A binder for a bacteriocin immunity protein from Lactobacillales faces a chemically mixed surface. At the site considered here, helices and loops set aromatic and aliphatic side chains among serines and basic residues. A partner has to cover the greasy groups without stranding the polar ones away from water or a hydrogen bond.

Target sequence: MGKLKWFSGGKERKVDASLLIEELLIDLKDDSTKKPLEEVLMHFKEELKLGKSSTPFILSRFNLAVSKVLKDNQISLTDSQTEALKKIRDLSHIRYGF

Starting binder, a helical miniprotein of 80 residues: VYELIVAKLYRLERMLKRGGMSEGEMARAIQMMDAAVLRVLLRAAREGVSEEELKARLTRAQERVIARVRRYIEAKARSQ

All structures and effects on binding described here were computed, and experiments would be needed to confirm them.

## Variant 1: Glu13

Leucine in place of Glu13, in the binder's first helix, lowered predicted affinity relative to the start. The swap traded a carboxylate for a hydrocarbon, but neither design could be placed reliably on the target, so no contact explained the loss.

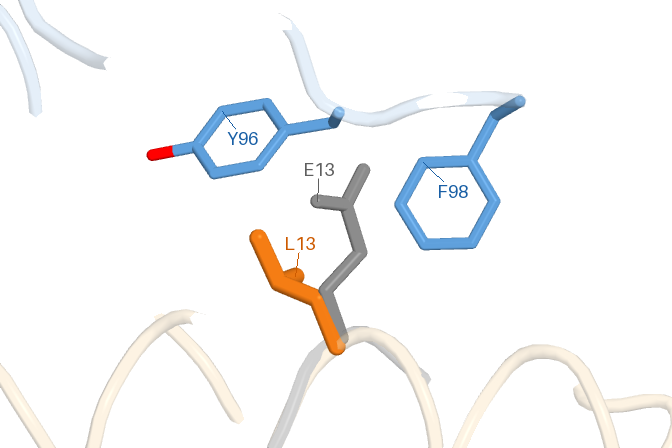
Leucine in place of Glu13 near target Tyr96 and Phe98, with the old binder laid onto the new pose (old side chain gray, new orange, target residues blue). Throughout, dashed lines are the polar contacts of just the one model drawn; some don't hold up in repeat predictions, and the text doesn't count them.

## Variant 2: Leu9

Proline in place of Leu9 was predicted to impair binding. The binding geometry remained uncertain, although proline lacks the amide hydrogen that a helix uses and may have disturbed the first helix.

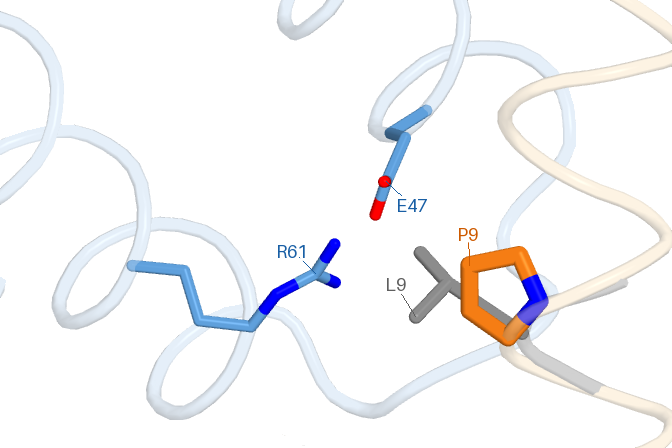
Proline in place of Leu9 near target Glu47 and Arg61, with the old binder laid onto the new pose.

## Variant 3: Leu9

Phenylalanine in place of Leu9 gave a poorer predicted binder. Without a trustworthy model of either complex, the cost of the larger ring could not be traced. The start remained the current lead.

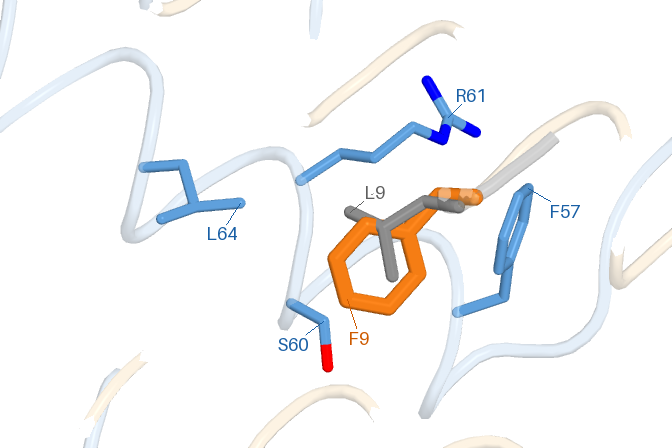
Phenylalanine in place of Leu9, with target Phe57, Ser60, Arg61 and Leu64.

## Variant 4: Ala27

Glycine in place of Ala27, in the second helix, raised predicted affinity and was carried forward. The binder now had a credible placement, with Gly27 grazing target Pro56 and Tyr96. Such light contact did not reveal why losing a methyl group helped.

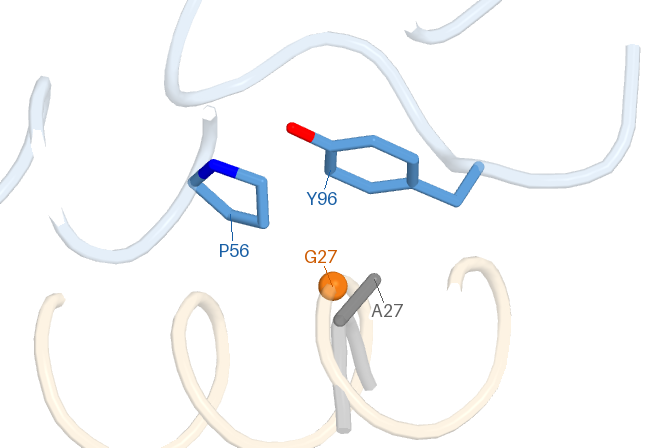
Glycine in place of Ala27, with target Pro56 and Tyr96.

## Variant 5: Gly27 and Gln31

With serine in place of Gly27 and valine in place of Gln31, the modelled interaction got weaker, and the placement became uncertain again. Gln31 had hydrogen-bonded to the backbone of target Ser92 and Ile94 while resting against Tyr96. Valine's side chain cannot make those bonds, a plausible cause, although neither swap was tested alone.

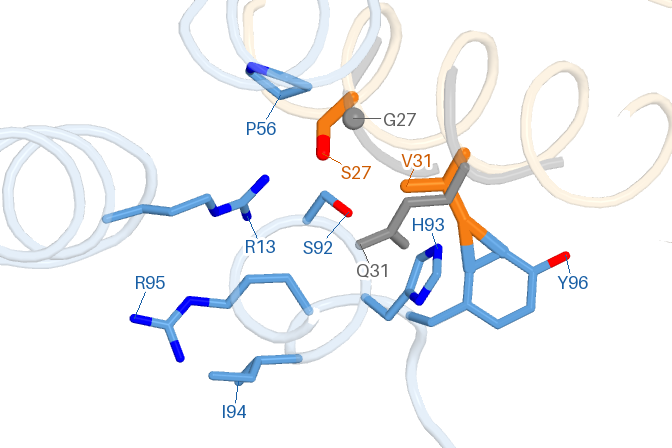
Serine in place of Gly27 and valine in place of Gln31, with target Pro56, Ser92, Ile94 and Tyr96.

## Variant 6: Leu41

Glutamine in place of Leu41 was favored by the calculation, and this variant became the current lead. Neither residue made lasting contact with the target from this second-helix position, so the interface offered no direct explanation.

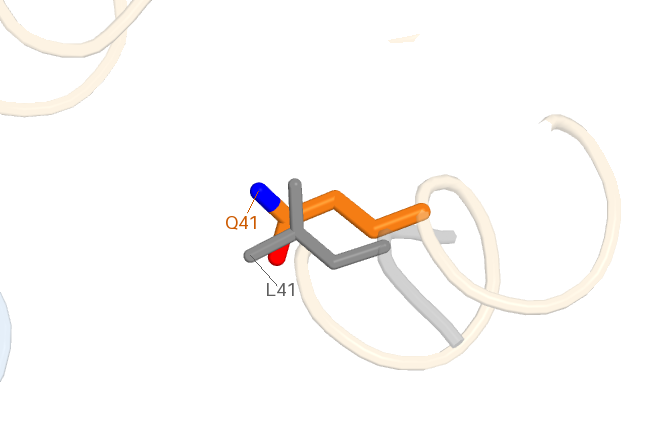
Glutamine in place of Leu41, with no target residue close enough to draw.

## Variant 7: Glu23

Arginine in place of Glu23 lowered predicted affinity. The glutamate, in the second helix, had brushed target Gly10, Ser54, Thr55, Pro56 and Tyr96, whereas arginine found no steady partner. Its greater length or reversed charge may have suited this spot less well.

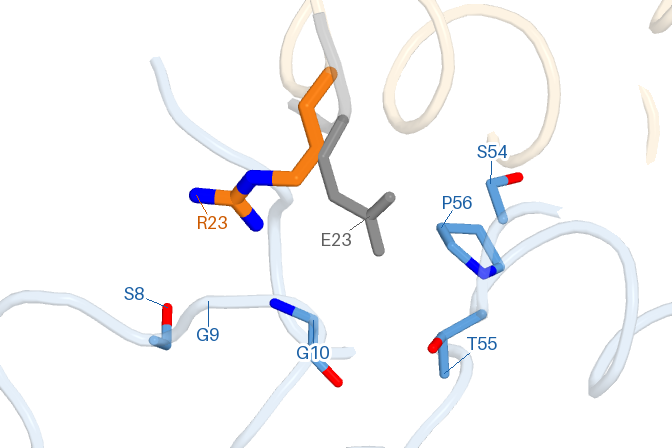
Arginine in place of Glu23, with target Gly10, Ser54, Thr55 and Pro56.

## Variant 8: Leu9 and Arg28

Phenylalanine in place of Leu9, together with lysine in place of Arg28, made a far poorer predicted binder with no dependable placement. Leu9 had nestled against target Phe57 and Ser60, while Arg28 had only skimmed target Tyr96, Gly97 and Phe98. Since phenylalanine alone had been disfavored earlier, crowding at position 9 seemed likely, but the lysine may have contributed.

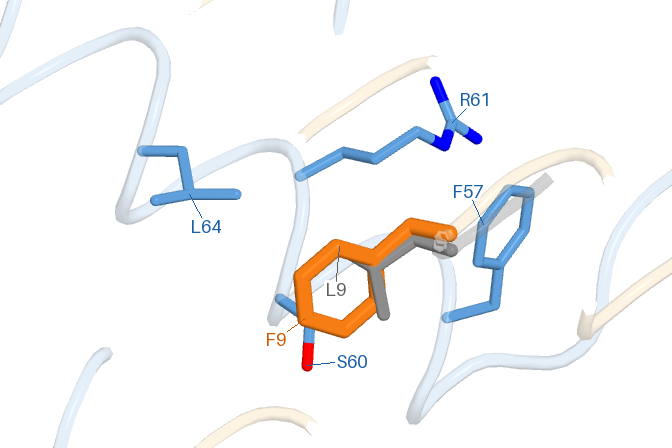
Phenylalanine in place of Leu9, with target Phe57, Ser60, Arg61 and Leu64.

## Variant 9: Asp34

With proline in place of Asp34, predicted affinity was much lower. The aspartate had hydrogen-bonded to target Ser60, and the new complex could not be modelled with confidence. Proline cannot supply that side-chain bond and may also have bent the second helix.

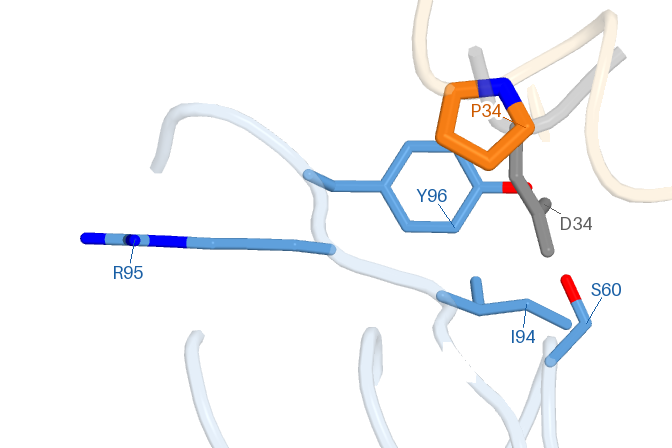
Proline in place of Asp34, with target Ser60, Ile94, Arg95 and Tyr96.

## Variant 10: Ile30

Alanine in place of Ile30 was predicted to improve binding greatly, and the swap was kept. Both side chains reached from the second helix to target Pro56 and Phe57, but the first helix's contacts changed. Binder Val6, Leu12 and Glu13 now met target Arg61, Phe57 and Ser53, respectively, while binder Tyr10 left Phe57. The smaller residue probably let the neighboring helix settle more snugly against the target.

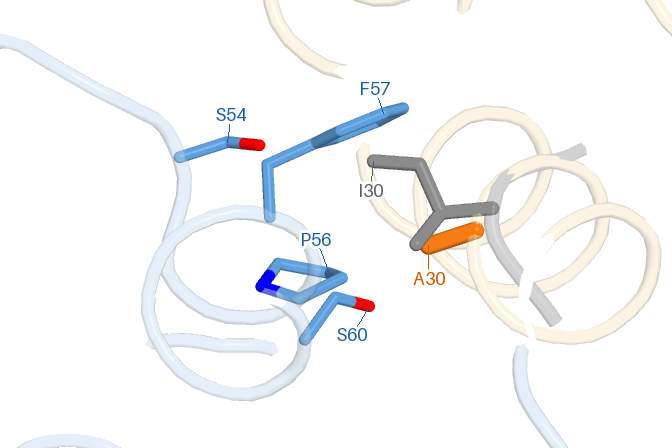
Alanine in place of Ile30, with target Ser54, Pro56, Phe57 and Ser60.

## Variant 11: Leu16

Methionine in place of Leu16, in the first helix, left predicted affinity about the same. Either hydrophobic side chain lay against target Phe57, suggesting some tolerance of shape. Leucine was retained.

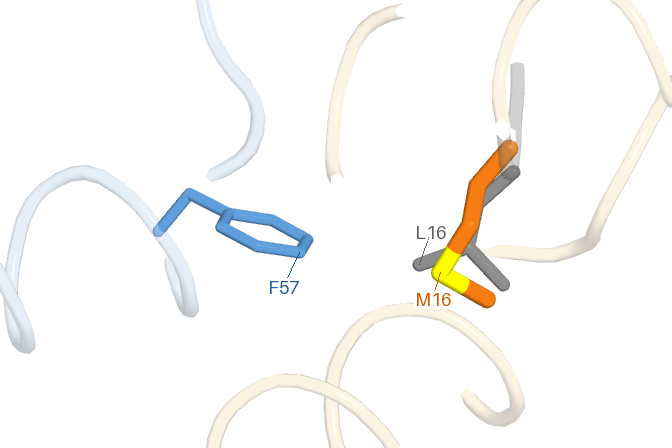
Methionine in place of Leu16, with target Phe57.

## Variant 12: Gly27

Methionine in place of Gly27 made little difference to the modelled interaction. It leaned on target Pro56 and Ile94, where glycine had only grazed Pro56 and Tyr96. The fuller contact brought no evident advantage, so glycine stayed.

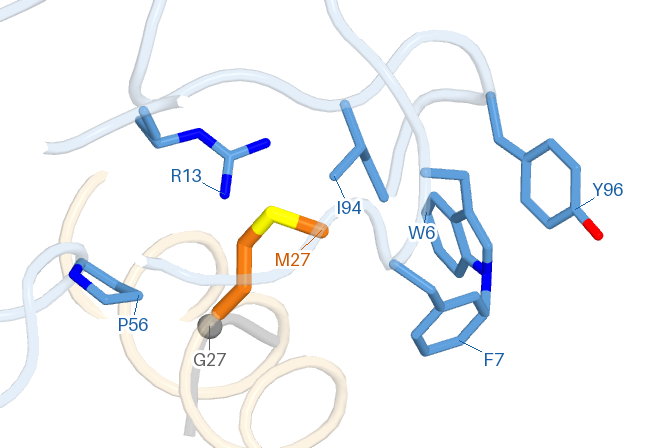
Methionine in place of Gly27, with target Pro56, Ile94 and Tyr96.

## Variant 13: Tyr2 and Ala30

Tryptophan in place of both Tyr2 and Ala30 was strongly disfavored by the calculation. In the first helix, Trp2 kept tyrosine's contacts with target Leu64 and Lys68 but lost Ala65. Trp30 reached target Ser60 as well as Pro56 and Phe57.

Binder Val6 and Leu12 lost their recently gained contacts, and Tyr10 gave up a hydrogen bond to target Arg61 and returned to Phe57. This partial reversal of variant 10 suggested excess bulk at position 30, though the two swaps could not be separated.

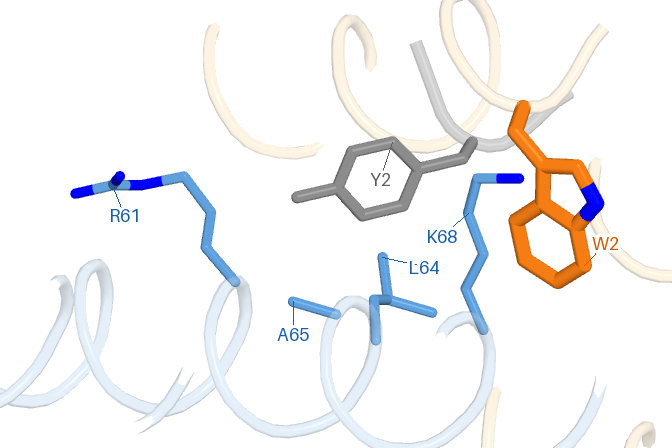
Tryptophan in place of Tyr2, with target Arg61, Leu64, Ala65 and Lys68.

## Variant 14: Gly27

With valine in place of Gly27, predicted affinity was essentially unchanged. Valine sat more fully against target Pro56 and Tyr96, showing that a branched residue could fit, but it was not adopted.

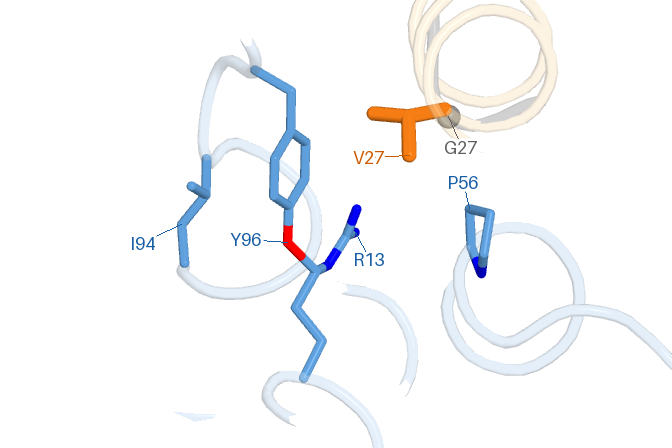
Valine in place of Gly27, with target Arg13, Pro56, Ile94 and Tyr96.

## Variant 15: Lys8 and Met26

Glycine in place of Lys8 and histidine in place of Met26 made the modelled interaction stronger, and both entered the current lead. Position 8, in the first helix, had no stable target contact before or after. In the second helix, His26 kept methionine's contact with target Phe57 and added Ser54, while binder Val6 lost target Arg61. A polar ring may suit a spot between an aromatic group and a hydroxyl, but no variant isolated the histidine's share.

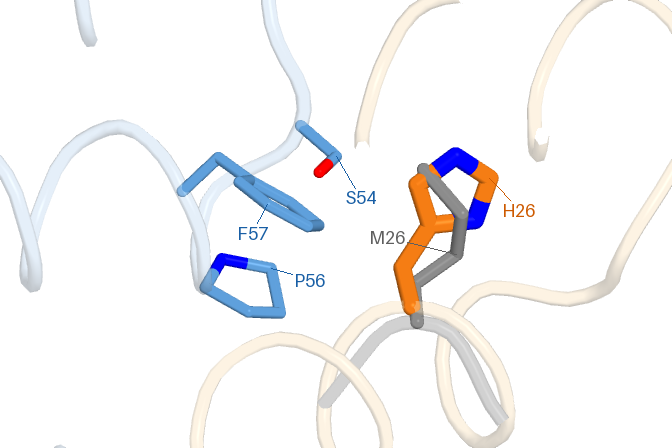
Histidine in place of Met26, with target Ser54, Pro56 and Phe57.

## Variant 16: Ala77

Arginine in place of Ala77 gave a comparable predicted binder and was not kept. Neither residue engaged the target steadily from this third-helix position, consistent with the lack of effect.

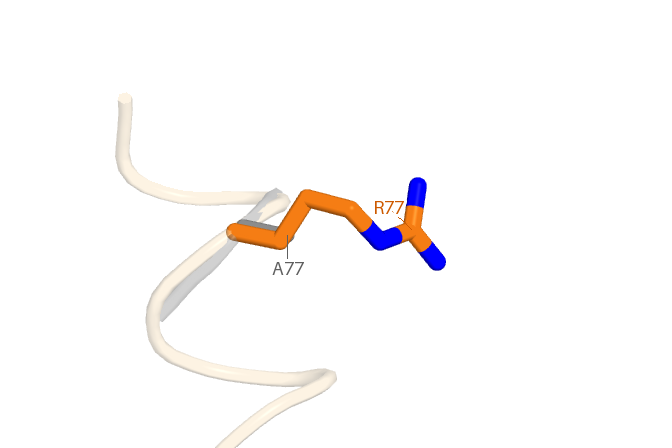
Arginine in place of Ala77, with no target residue close enough to draw.

## Variant 17: Ala29

Glycine in place of Ala29, in the second helix, was predicted to have little effect on binding. Both residues only just reached target Phe57, so the methyl group apparently contributed little there. Alanine stayed.

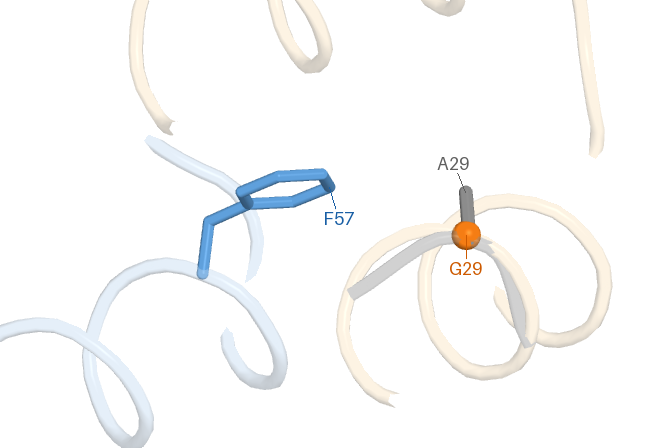
Glycine in place of Ala29, with target Phe57.

## Variant 18: Tyr2 and Ala30

Phenylalanine in place of both Tyr2 and Ala30 lowered predicted affinity. Phe2 held target Leu64 and Lys68 but lost Ala65, and Phe30 still met target Pro56 and Phe57. Binder Tyr10 again traded its hydrogen bond with target Arg61 for contact with Phe57, which binder Leu12 lost. Binder Glu13 moved a hydrogen bond from target Ser53 to Ser54, and binder Leu9 gained target Leu64. Bulk at position 30 may again have shifted the first helix, although position 2 could share the blame.

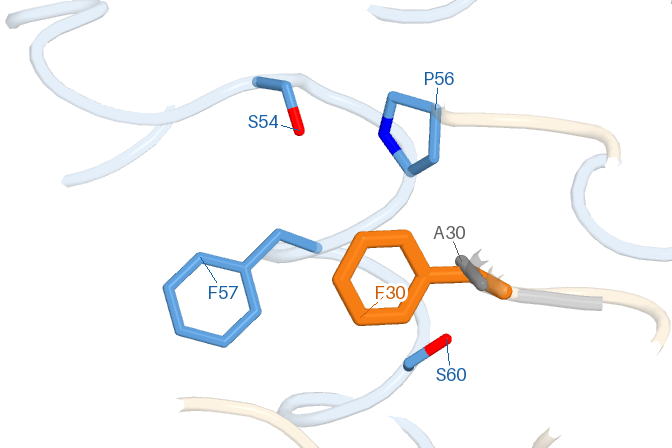
Phenylalanine in place of Ala30, with target Ser54, Pro56, Phe57 and Ser60.

## Variant 19: Gly27

Glutamine in place of Gly27 left the modelled interaction about as strong as before. It hydrogen-bonded to target Arg13 and pressed on Pro56, but binder Gln31 lost its contact with target Tyr96. Gain and loss may have cancelled, and glycine was retained.

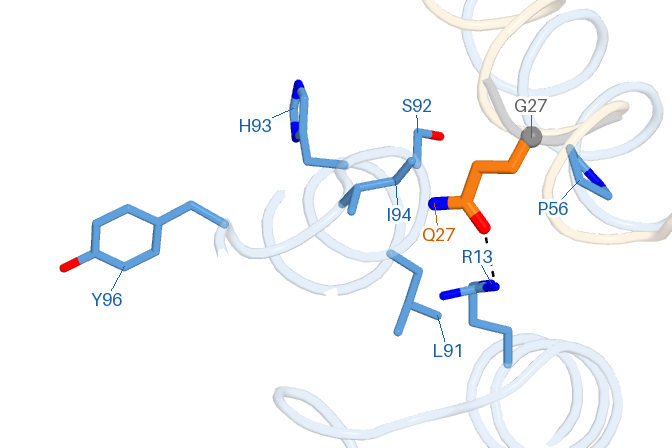
Glutamine in place of Gly27, with target Arg13, Pro56 and Tyr96.

## The final design

The best design overall was variant 15, a far better predicted binder than the start, with a confidently modelled interface. It carried glycine in place of Lys8, histidine in place of Met26, glycine in place of Ala27, alanine in place of Ile30 and glutamine in place of Leu41.

Final sequence: VYELIVAGLYRLERMLKRGGMSEGEHGRAAQMMDAAVLRVQLRAAREGVSEEELKARLTRAQERVIARVRRYIEAKARSQ

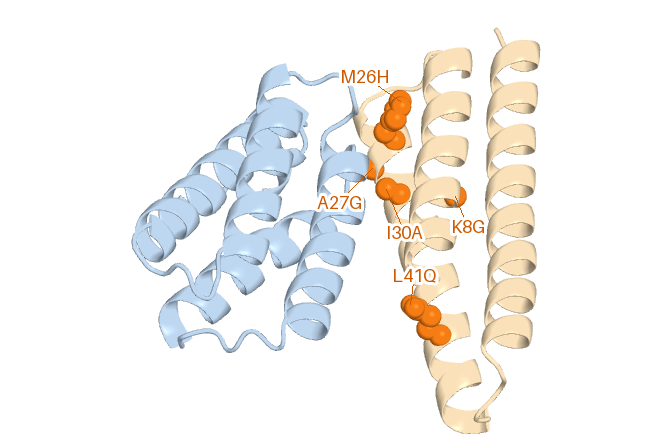
The whole final complex, with the target pale blue, the binder pale orange and the side chains that differ from the start as orange spheres.

## What the target wanted from a binder

The predictions favored two helices closing around target Phe57, with aliphatic Leu9, Leu12 and Leu16 on the first and His26 and a small Ala30 on the second. Methionine served equally at position 16. Binder Tyr2 and Ile5 extended the nonpolar cover to target Leu64, and binder Glu23 rested against target Gly10 and Pro56.

Polar side chains completed the favored interface. Binder Tyr10 hydrogen-bonded to target Arg61, Glu13 to target Ser53 and Asp34 to target Ser60. The target's loop backbone supplied further partners: Lys52 for binder Lys17, Ser54 for binder Glu13, and Ser92 and Ile94 for binder Gln31.

The calculations disfavored proline at binder positions 9 and 34, phenylalanine at 9, leucine at 13 and arginine at 23. Serine at 27 with valine at 31, and tryptophan or phenylalanine at both 2 and 30, were disfavored as pairs. With Ala30 present, position 27 accepted several larger residues without predicted benefit. The largest predicted gain came from trimming the side chain facing target Pro56 and Phe57, so the calculations favored keeping position 30 small.